# Mutating a nanobody against a DUF493 domain protein

The target is a DUF493 domain-containing protein from Bacteroidota: MEPSQFRDLLNENNAWPSVYMFKFICPSDASTIAEVKGLFQGEISDLVMRDSSNGNYVSITIKTRVHDAGEVITYYEKASHIKGLMAL

The starting nanobody, numbered sequentially rather than by an antibody scheme, is: QVQLQESGGGLVQAGGSLRLSCAASGTISSINTMGWYRQAPGKERELVASITRHGAIKYADSVKGRFTISRDNAKNTVYLQMNSLKPEDTAVYYCAVLVLLDLDSFEPKEYWGQGTQVTVSS

Predicted complex (target, then binder):
Amino acid sequence: MEPSQFRDLLNENNAWPSVYMFKFICPSDASTIAEVKGLFQGEISDLVMRDSSNGNYVSITIKTRVHDAGEVITYYEKASHIKGLMAL
Amino acid sequence: QVQLQESGGGLVQAGGSLRLSCAASGTISSINTMGWYRQAPGKERELVASITRHGAIKYADSVKGRFTISRDNAKNTVYLQMNSLKPEDTAVYYCAVLVLLDLDSFEPKEYWGQGTQVTVSS
Repeated sequence: MEPSQFRDLLNENNAWPSVYMFKFICPSDASTIAEVKGLFQGEISDLVMRDSSNGNYVSITIKTRVHDAGEVITYYEKASHIKGLMAL
Repeated sequence: QVQLQESGGGLVQAGGSLRLSCAASGTISSINTMGWYRQAPGKERELVASITRHGAIKYADSVKGRFTISRDNAKNTVYLQMNSLKPEDTAVYYCAVLVLLDLDSFEPKEYWGQGTQVTVSS
């Protein structure tokens, strides 16, 4: 998917500003979890974590207020540089 | 299981272009990341380009400005447009995808294609 296609989908499915929900999967590793939280720098409205059945991974659900589709895209782009992190 | 079908490789003169395609099929719940890797004889396999489901793109420095990755989510297909090809680009090119198949363990799975030969003659 091209970035412009994702922007269009975000705009079609959301009204801005809004609380947007991000969901990530990463290794169950304190430094990686800290990197994910650090992307949001005190902007987090809600944080929920759930361990995988075997304990090797964690799902991280973060809700934060975003002002437009560009902000969502920027979060996903920054997240893409975190080793082992999968954005859902 | 996910199956990958690569196409578009071949022989081309330096300065030419090729377009690689890779279609994913099978038990697909969600393909997160799709990408292209290459391996030249005697070298390690290296990332050429990758694209996430949200459109985040990475390129190897050696191909920036010459190669373009794109994906068609409706067809579960990733493309690599290769322009201004050089003899150094000669390699077997592999399609790879990252999938989350198990929602209880969250274990990611990598699937790889068989590879397609790209040969750039001087």

Every structure and every effect on binding below is computed, not measured.

Mutant 1. Changing the nanobody's CDR3 residue Phe106 to Gly gives a far poorer predicted binder. The phenyl ring rests against the target's Ile25, Arg50, Ser52, Tyr57, Val58 and Ser59, mostly strand residues. Without it, no reliable binding pose emerges, which suggests the ring is an anchor. The starting design remains the template.

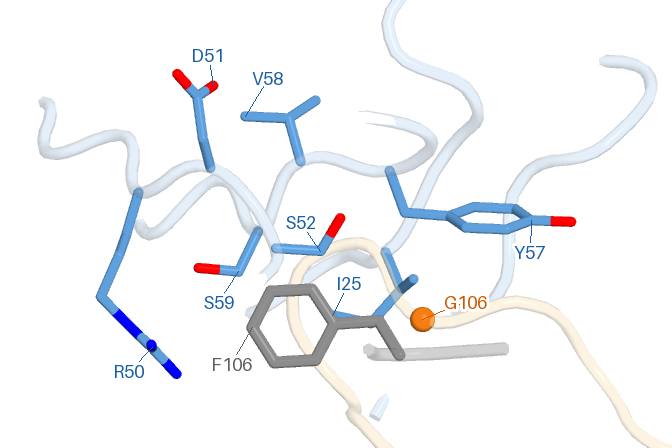
Phe106 to Gly overlaid on the earlier pose, with the old side chain gray, the new residue orange, and target residues including Ile25, Arg50 and Tyr57 blue. Here and below, any dashes link polar atoms that lie close in one sampled model; the text follows the consensus of the predictions, so the two can differ.

Mutant 2. Arg53 to Ile, in CDR2, leaves predicted binding about the same. Arginine only brushes the target's Met1, Ala87 and Leu88, and isoleucine brushes the first two. The positive charge seems to contribute little, and the template is unchanged.

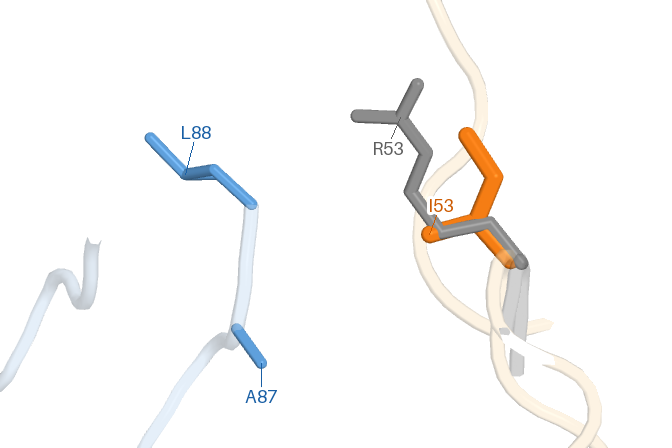
Arg53 to Ile beside the target's Ala87 and Leu88.

Mutant 3. With Phe106 to Val, the nanobody underperforms in silico, and again no pose can be trusted. Valine is hydrophobic, but it is probably too short to cover the surface around the target's Ile25 and Tyr57 as a flat ring does. Phe106 stays.

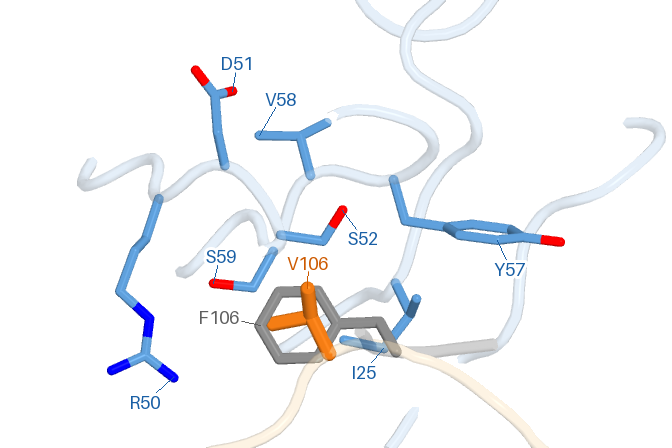
Phe106 to Val among target residues including Ile25, Tyr57 and Ser59.

Mutant 4. Combining Arg53 to Ile with two CDR3 mutations, Asp104 to Leu and Pro108 to Trp, is predicted to diminish binding sharply. In the template, Asp104's backbone hydrogen-bonds to the target's Ser53, and Pro108 lies against the target's Tyr57. The mutant has no dependable pose to inspect and is discarded. Since Ile53 alone is harmless, suspicion falls on the CDR3 pair.

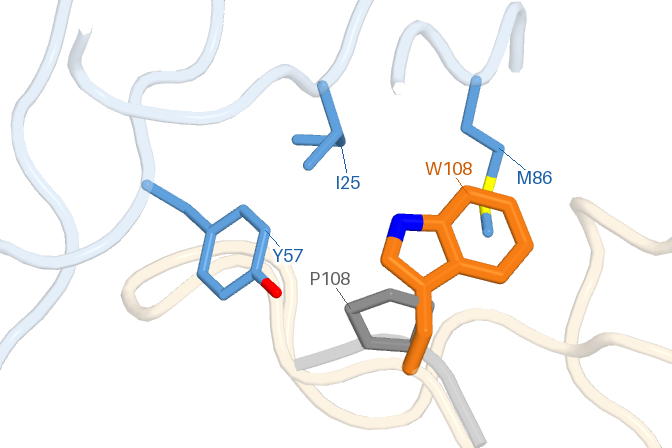
Pro108 to Trp overlaid on the earlier pose, near the target's Ile25, Tyr57 and Met86.

Mutant 5. Ala56 to Val, in CDR2, makes a better predicted binder. Alanine just grazes Glu77 and Ser80 on a target helix, while valine settles against Tyr76 and Glu77. Its two extra methyl groups likely close a gap beside the tyrosine ring. This mutant becomes the template.

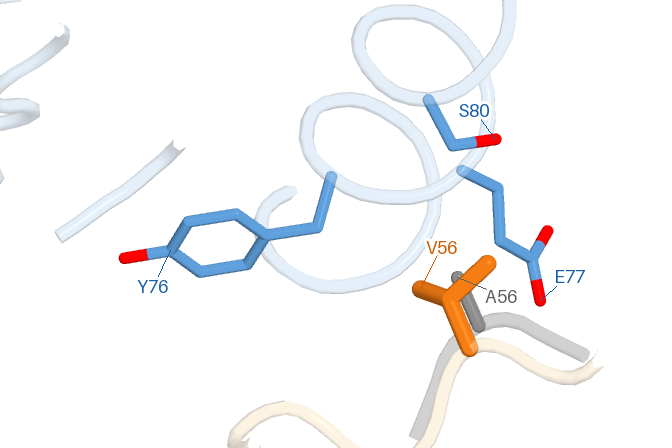
Ala56 to Val with the target's Tyr76, Glu77 and Ser80.

Mutant 6. Ile28 to Phe, in CDR1, performs about as well as the template in silico. Neither side chain makes consistent contact with the target. Elsewhere, the nanobody's Arg53 gains packing on target Leu88 and its His54 gains a hydrogen bond to target Tyr76, while its Lys58 loses packing on target Ser80. These shifts bring no net benefit, so Ile28 stays.

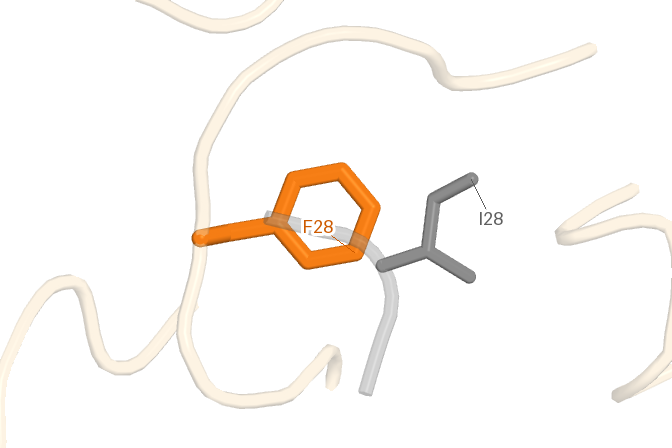
Ile28 to Phe, with the old binder overlaid on the new pose and no target residue near enough to draw.

Mutant 7. Predicted binding hardly moves with Ser105 to Thr, in CDR3. Serine skims the target's Ser52, Ser53, Asn54 and Tyr57, and threonine sits more firmly against Asn54. An extra methyl group against a polar loop may simply be worth little. The mutation is not kept.

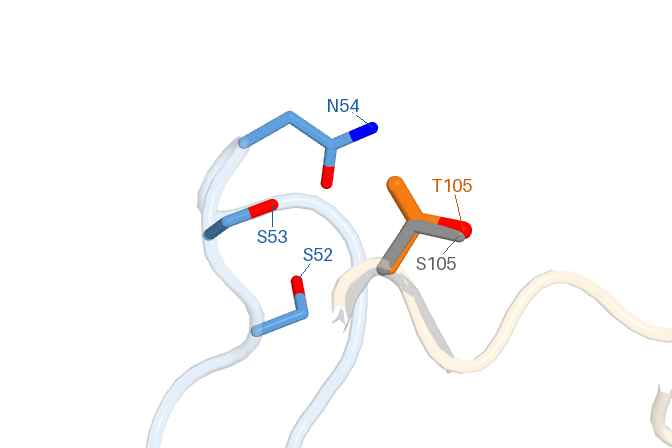
Ser105 to Thr next to the target's Ser52, Ser53 and Asn54.

Mutant 8. His54 to Arg, in CDR2, yields a much poorer predicted binder. Histidine nestles among the target's Phe6, Tyr76, Ala87 and Leu88 and hydrogen-bonds to the Leu88 backbone. Arginine keeps the Leu88 contacts but trades the others for hydrogen bonds to target Tyr20 and the Met21 backbone. The pose shifts, making some new contacts but pulling the nanobody's Asn32 off target Met86 and its Val56 off target Glu77. This largely hydrophobic site appears to suit a compact ring better than a long, charged chain, and His54 stays.

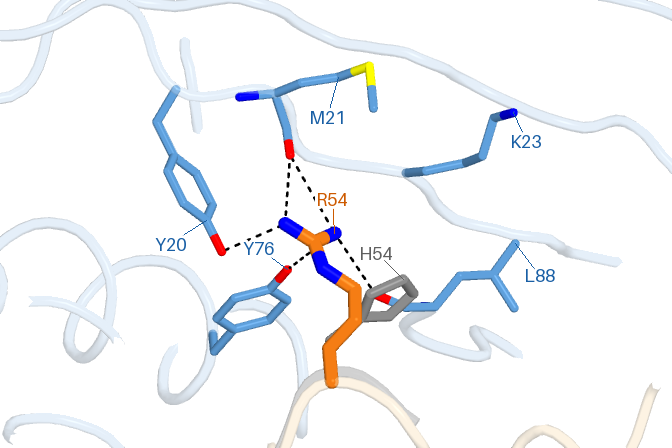
His54 to Arg, with the old binder overlaid on the new pose, near the target's Tyr20, Met21, Tyr76 and Leu88.

Mutant 9. Gly55 to Ala, in CDR2, is predicted to boost binding. Glycine makes only glancing contact with the target's Met1 and Pro3, whereas alanine presses against Glu2 and Pro3. The methyl group plausibly fills a small space by the proline ring, and it may also steady the nanobody's loop. Ala55 joins Val56 in the template.

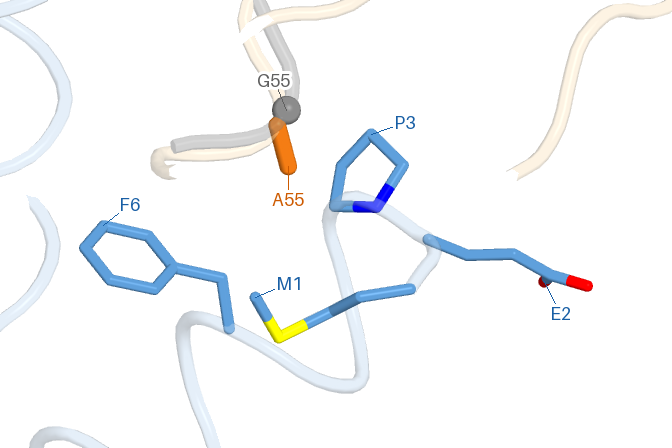
Gly55 to Ala with the target's Met1, Glu2, Pro3 and Phe6.

Mutant 10. A CDR3 mutant carrying Val99 to Glu, Leu100 to Met and Asp104 to Phe underperforms in silico. Glu99 loses valine's faint contact with target Met86. Met100 lies against the target's Ile25 and Met86 instead of Leu88, and Phe104 preserves the backbone hydrogen bonds to target Ser53. The new charge or the lost Leu88 contact could be responsible, but neither is tested alone. All three are dropped.

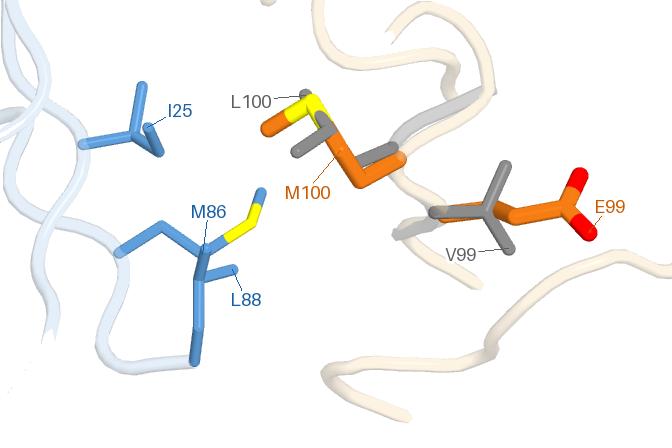
Leu100 to Met and Val99 to Glu near the target's Ile25, Met86 and Leu88.

Mutant 11. Asp104 to Leu on its own makes little difference to predicted binding, and Asp104 is retained. Both hydrogen bonds to target Ser53 survive, as expected for bonds made by the nanobody's backbone. In hindsight, bulky Trp108 is the likeliest cause of the loss in mutant 4, although the template has changed since then.

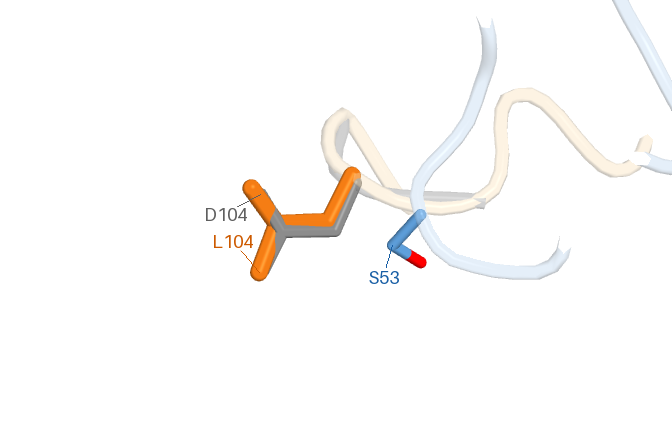
Asp104 to Leu beside the target's Ser53.

Mutant 12. His54 to Arg, together with Leu98 to Ser and Asp104 to Glu in CDR3, underperforms badly in silico. Arg54 reaches the target's Phe6 and Tyr76 this time, but no longer packs against Ala87 or Leu88. Small, polar Ser98 gives up most of leucine's contact with target Met86, and the nanobody's Asn32 loses its hydrogen bond to the target's Ala87 backbone. Glu104 still holds target Ser53. Given mutant 8, Arg54 could account for much of the loss. The template stands.

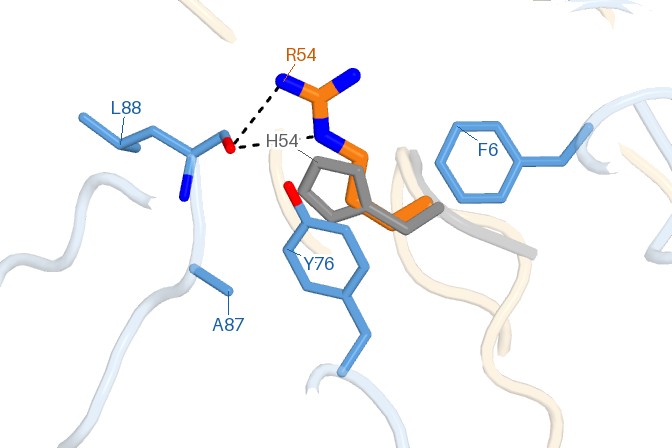
His54 to Arg among the target's Phe6, Tyr76, Ala87 and Leu88.

Mutant 13. Three CDR2 mutations, Arg53 to Thr, His54 to Asn and Val56 to Leu, produce a far poorer predicted binder with no credible pose. Asparagine lacks the ring that sits between the target's Phe6 and Tyr76, and leucine may be too long for valine's place against Tyr76 and Glu77. Their effects cannot be separated, and none is carried forward.

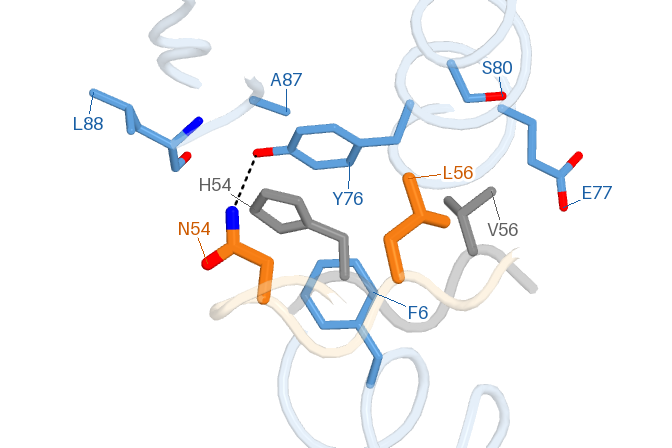
His54 to Asn and Val56 to Leu near target residues including Phe6, Tyr76 and Glu77.

Mutant 14. With Arg53 to Ile and Ile57 to Leu in CDR2, plus Pro108 to Gln in CDR3, the nanobody outperforms the template in silico. Ile53 now packs against target Leu88, and Leu57 keeps isoleucine's contact with target Pro3. Gln108 lets go of target Tyr57 but stays on Met86, while the nanobody's Glu107 gains a hydrogen bond to target Asn54. Removing proline may free CDR3 to make that bond, but no single mutation can be credited. All three enter the template.

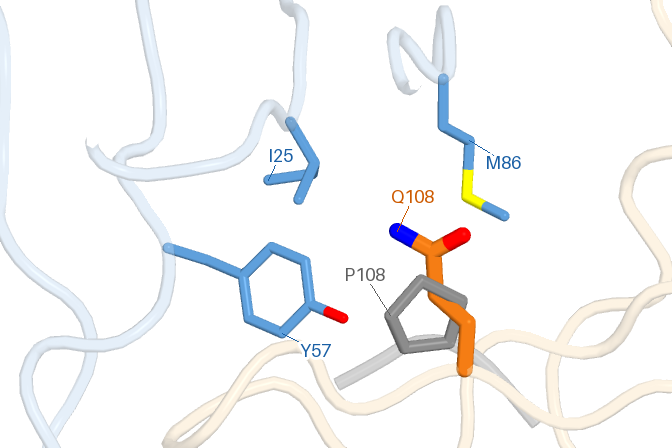
Pro108 to Gln with the target's Ile25, Tyr57 and Met86.

Mutant 15. Leu57 to Phe, Leu100 to Thr and Asp104 to Gly are together predicted to diminish binding greatly. Phe57 adds target Glu2 to its Pro3 contact, and even Gly104 maintains the bonds to target Ser53. Thr100, however, leaves target Leu88 and scarcely reaches Met86, and the nanobody's Ile53 also comes off Leu88. Lost hydrophobic packing is a plausible cause, though glycine could also loosen CDR3. The mutant is set aside.

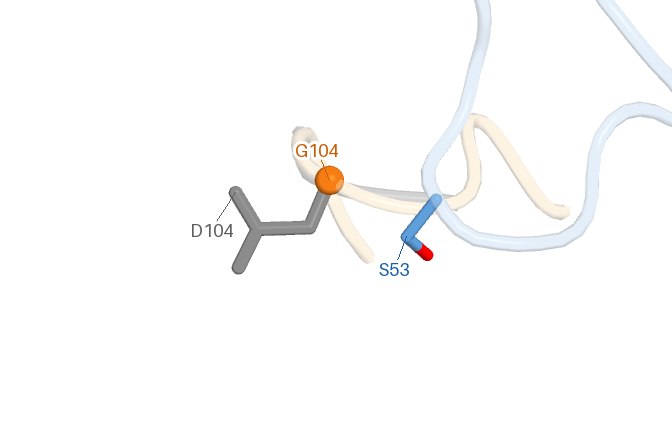
Asp104 to Gly beside the target's Ser53.

Mutant 16. Ile53 to Glu makes a much poorer predicted binder and is not adopted. Isoleucine's packing on target Leu88 gives way to faint contacts with Met1, Ala87 and Leu88. That alone hardly explains the drop, since arginine is equally loose here in earlier templates. Leu88 ends the modelled target chain, so its terminal carboxylate may repel the glutamate.

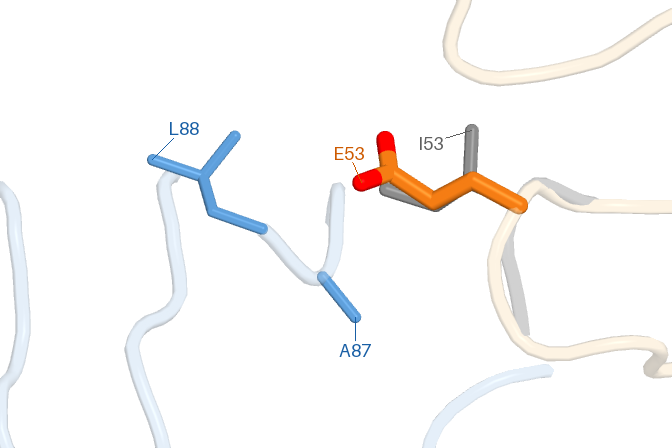
Ile53 to Glu near the target's Ala87 and Leu88.

The best design is mutant 14, a far better predicted binder than the start, with a confidently modelled interface. It carries Arg53 to Ile, Gly55 to Ala, Ala56 to Val, Ile57 to Leu and Pro108 to Gln: QVQLQESGGGLVQAGGSLRLSCAASGTISSINTMGWYRQAPGKERELVASITIHAVLKYADSVKGRFTISRDNAKNTVYLQMNSLKPEDTAVYYCAVLVLLDLDSFEQKEYWGQGTQVTVSS

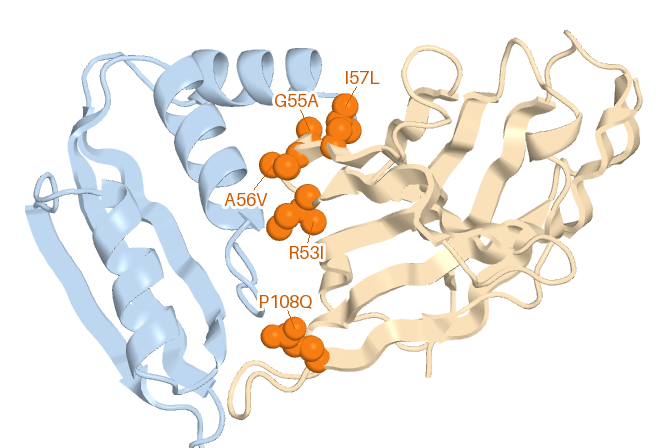
The final complex, with the target pale blue, the nanobody pale orange and the mutated side chains as orange spheres.

The predictions favor a nanobody with two ring-shaped anchors: Phe106 on the target's strands around Ile25 and Tyr57, and His54 among the target's Phe6, Tyr76, Ala87 and Leu88. Beside His54, they reward modest nonpolar additions, namely Ala55 against target Pro3 and Val56 against the Tyr76 helix.

The target's Met86 and Leu88 seem to want hydrophobic cover, supplied by the nanobody's Ile53, Leu98 and Leu100, though the evidence for the leucines comes only from combined mutations. The nanobody's Asn32 and Glu107 add hydrogen bonds. Its position 104 binds through the backbone and appears tolerant of side-chain changes.

The predictions argue against shrinking Phe106, putting arginine at 54 or placing a negative charge at 53, and, less certainly, against tryptophan at 108 or small polar residues at 98 and 100.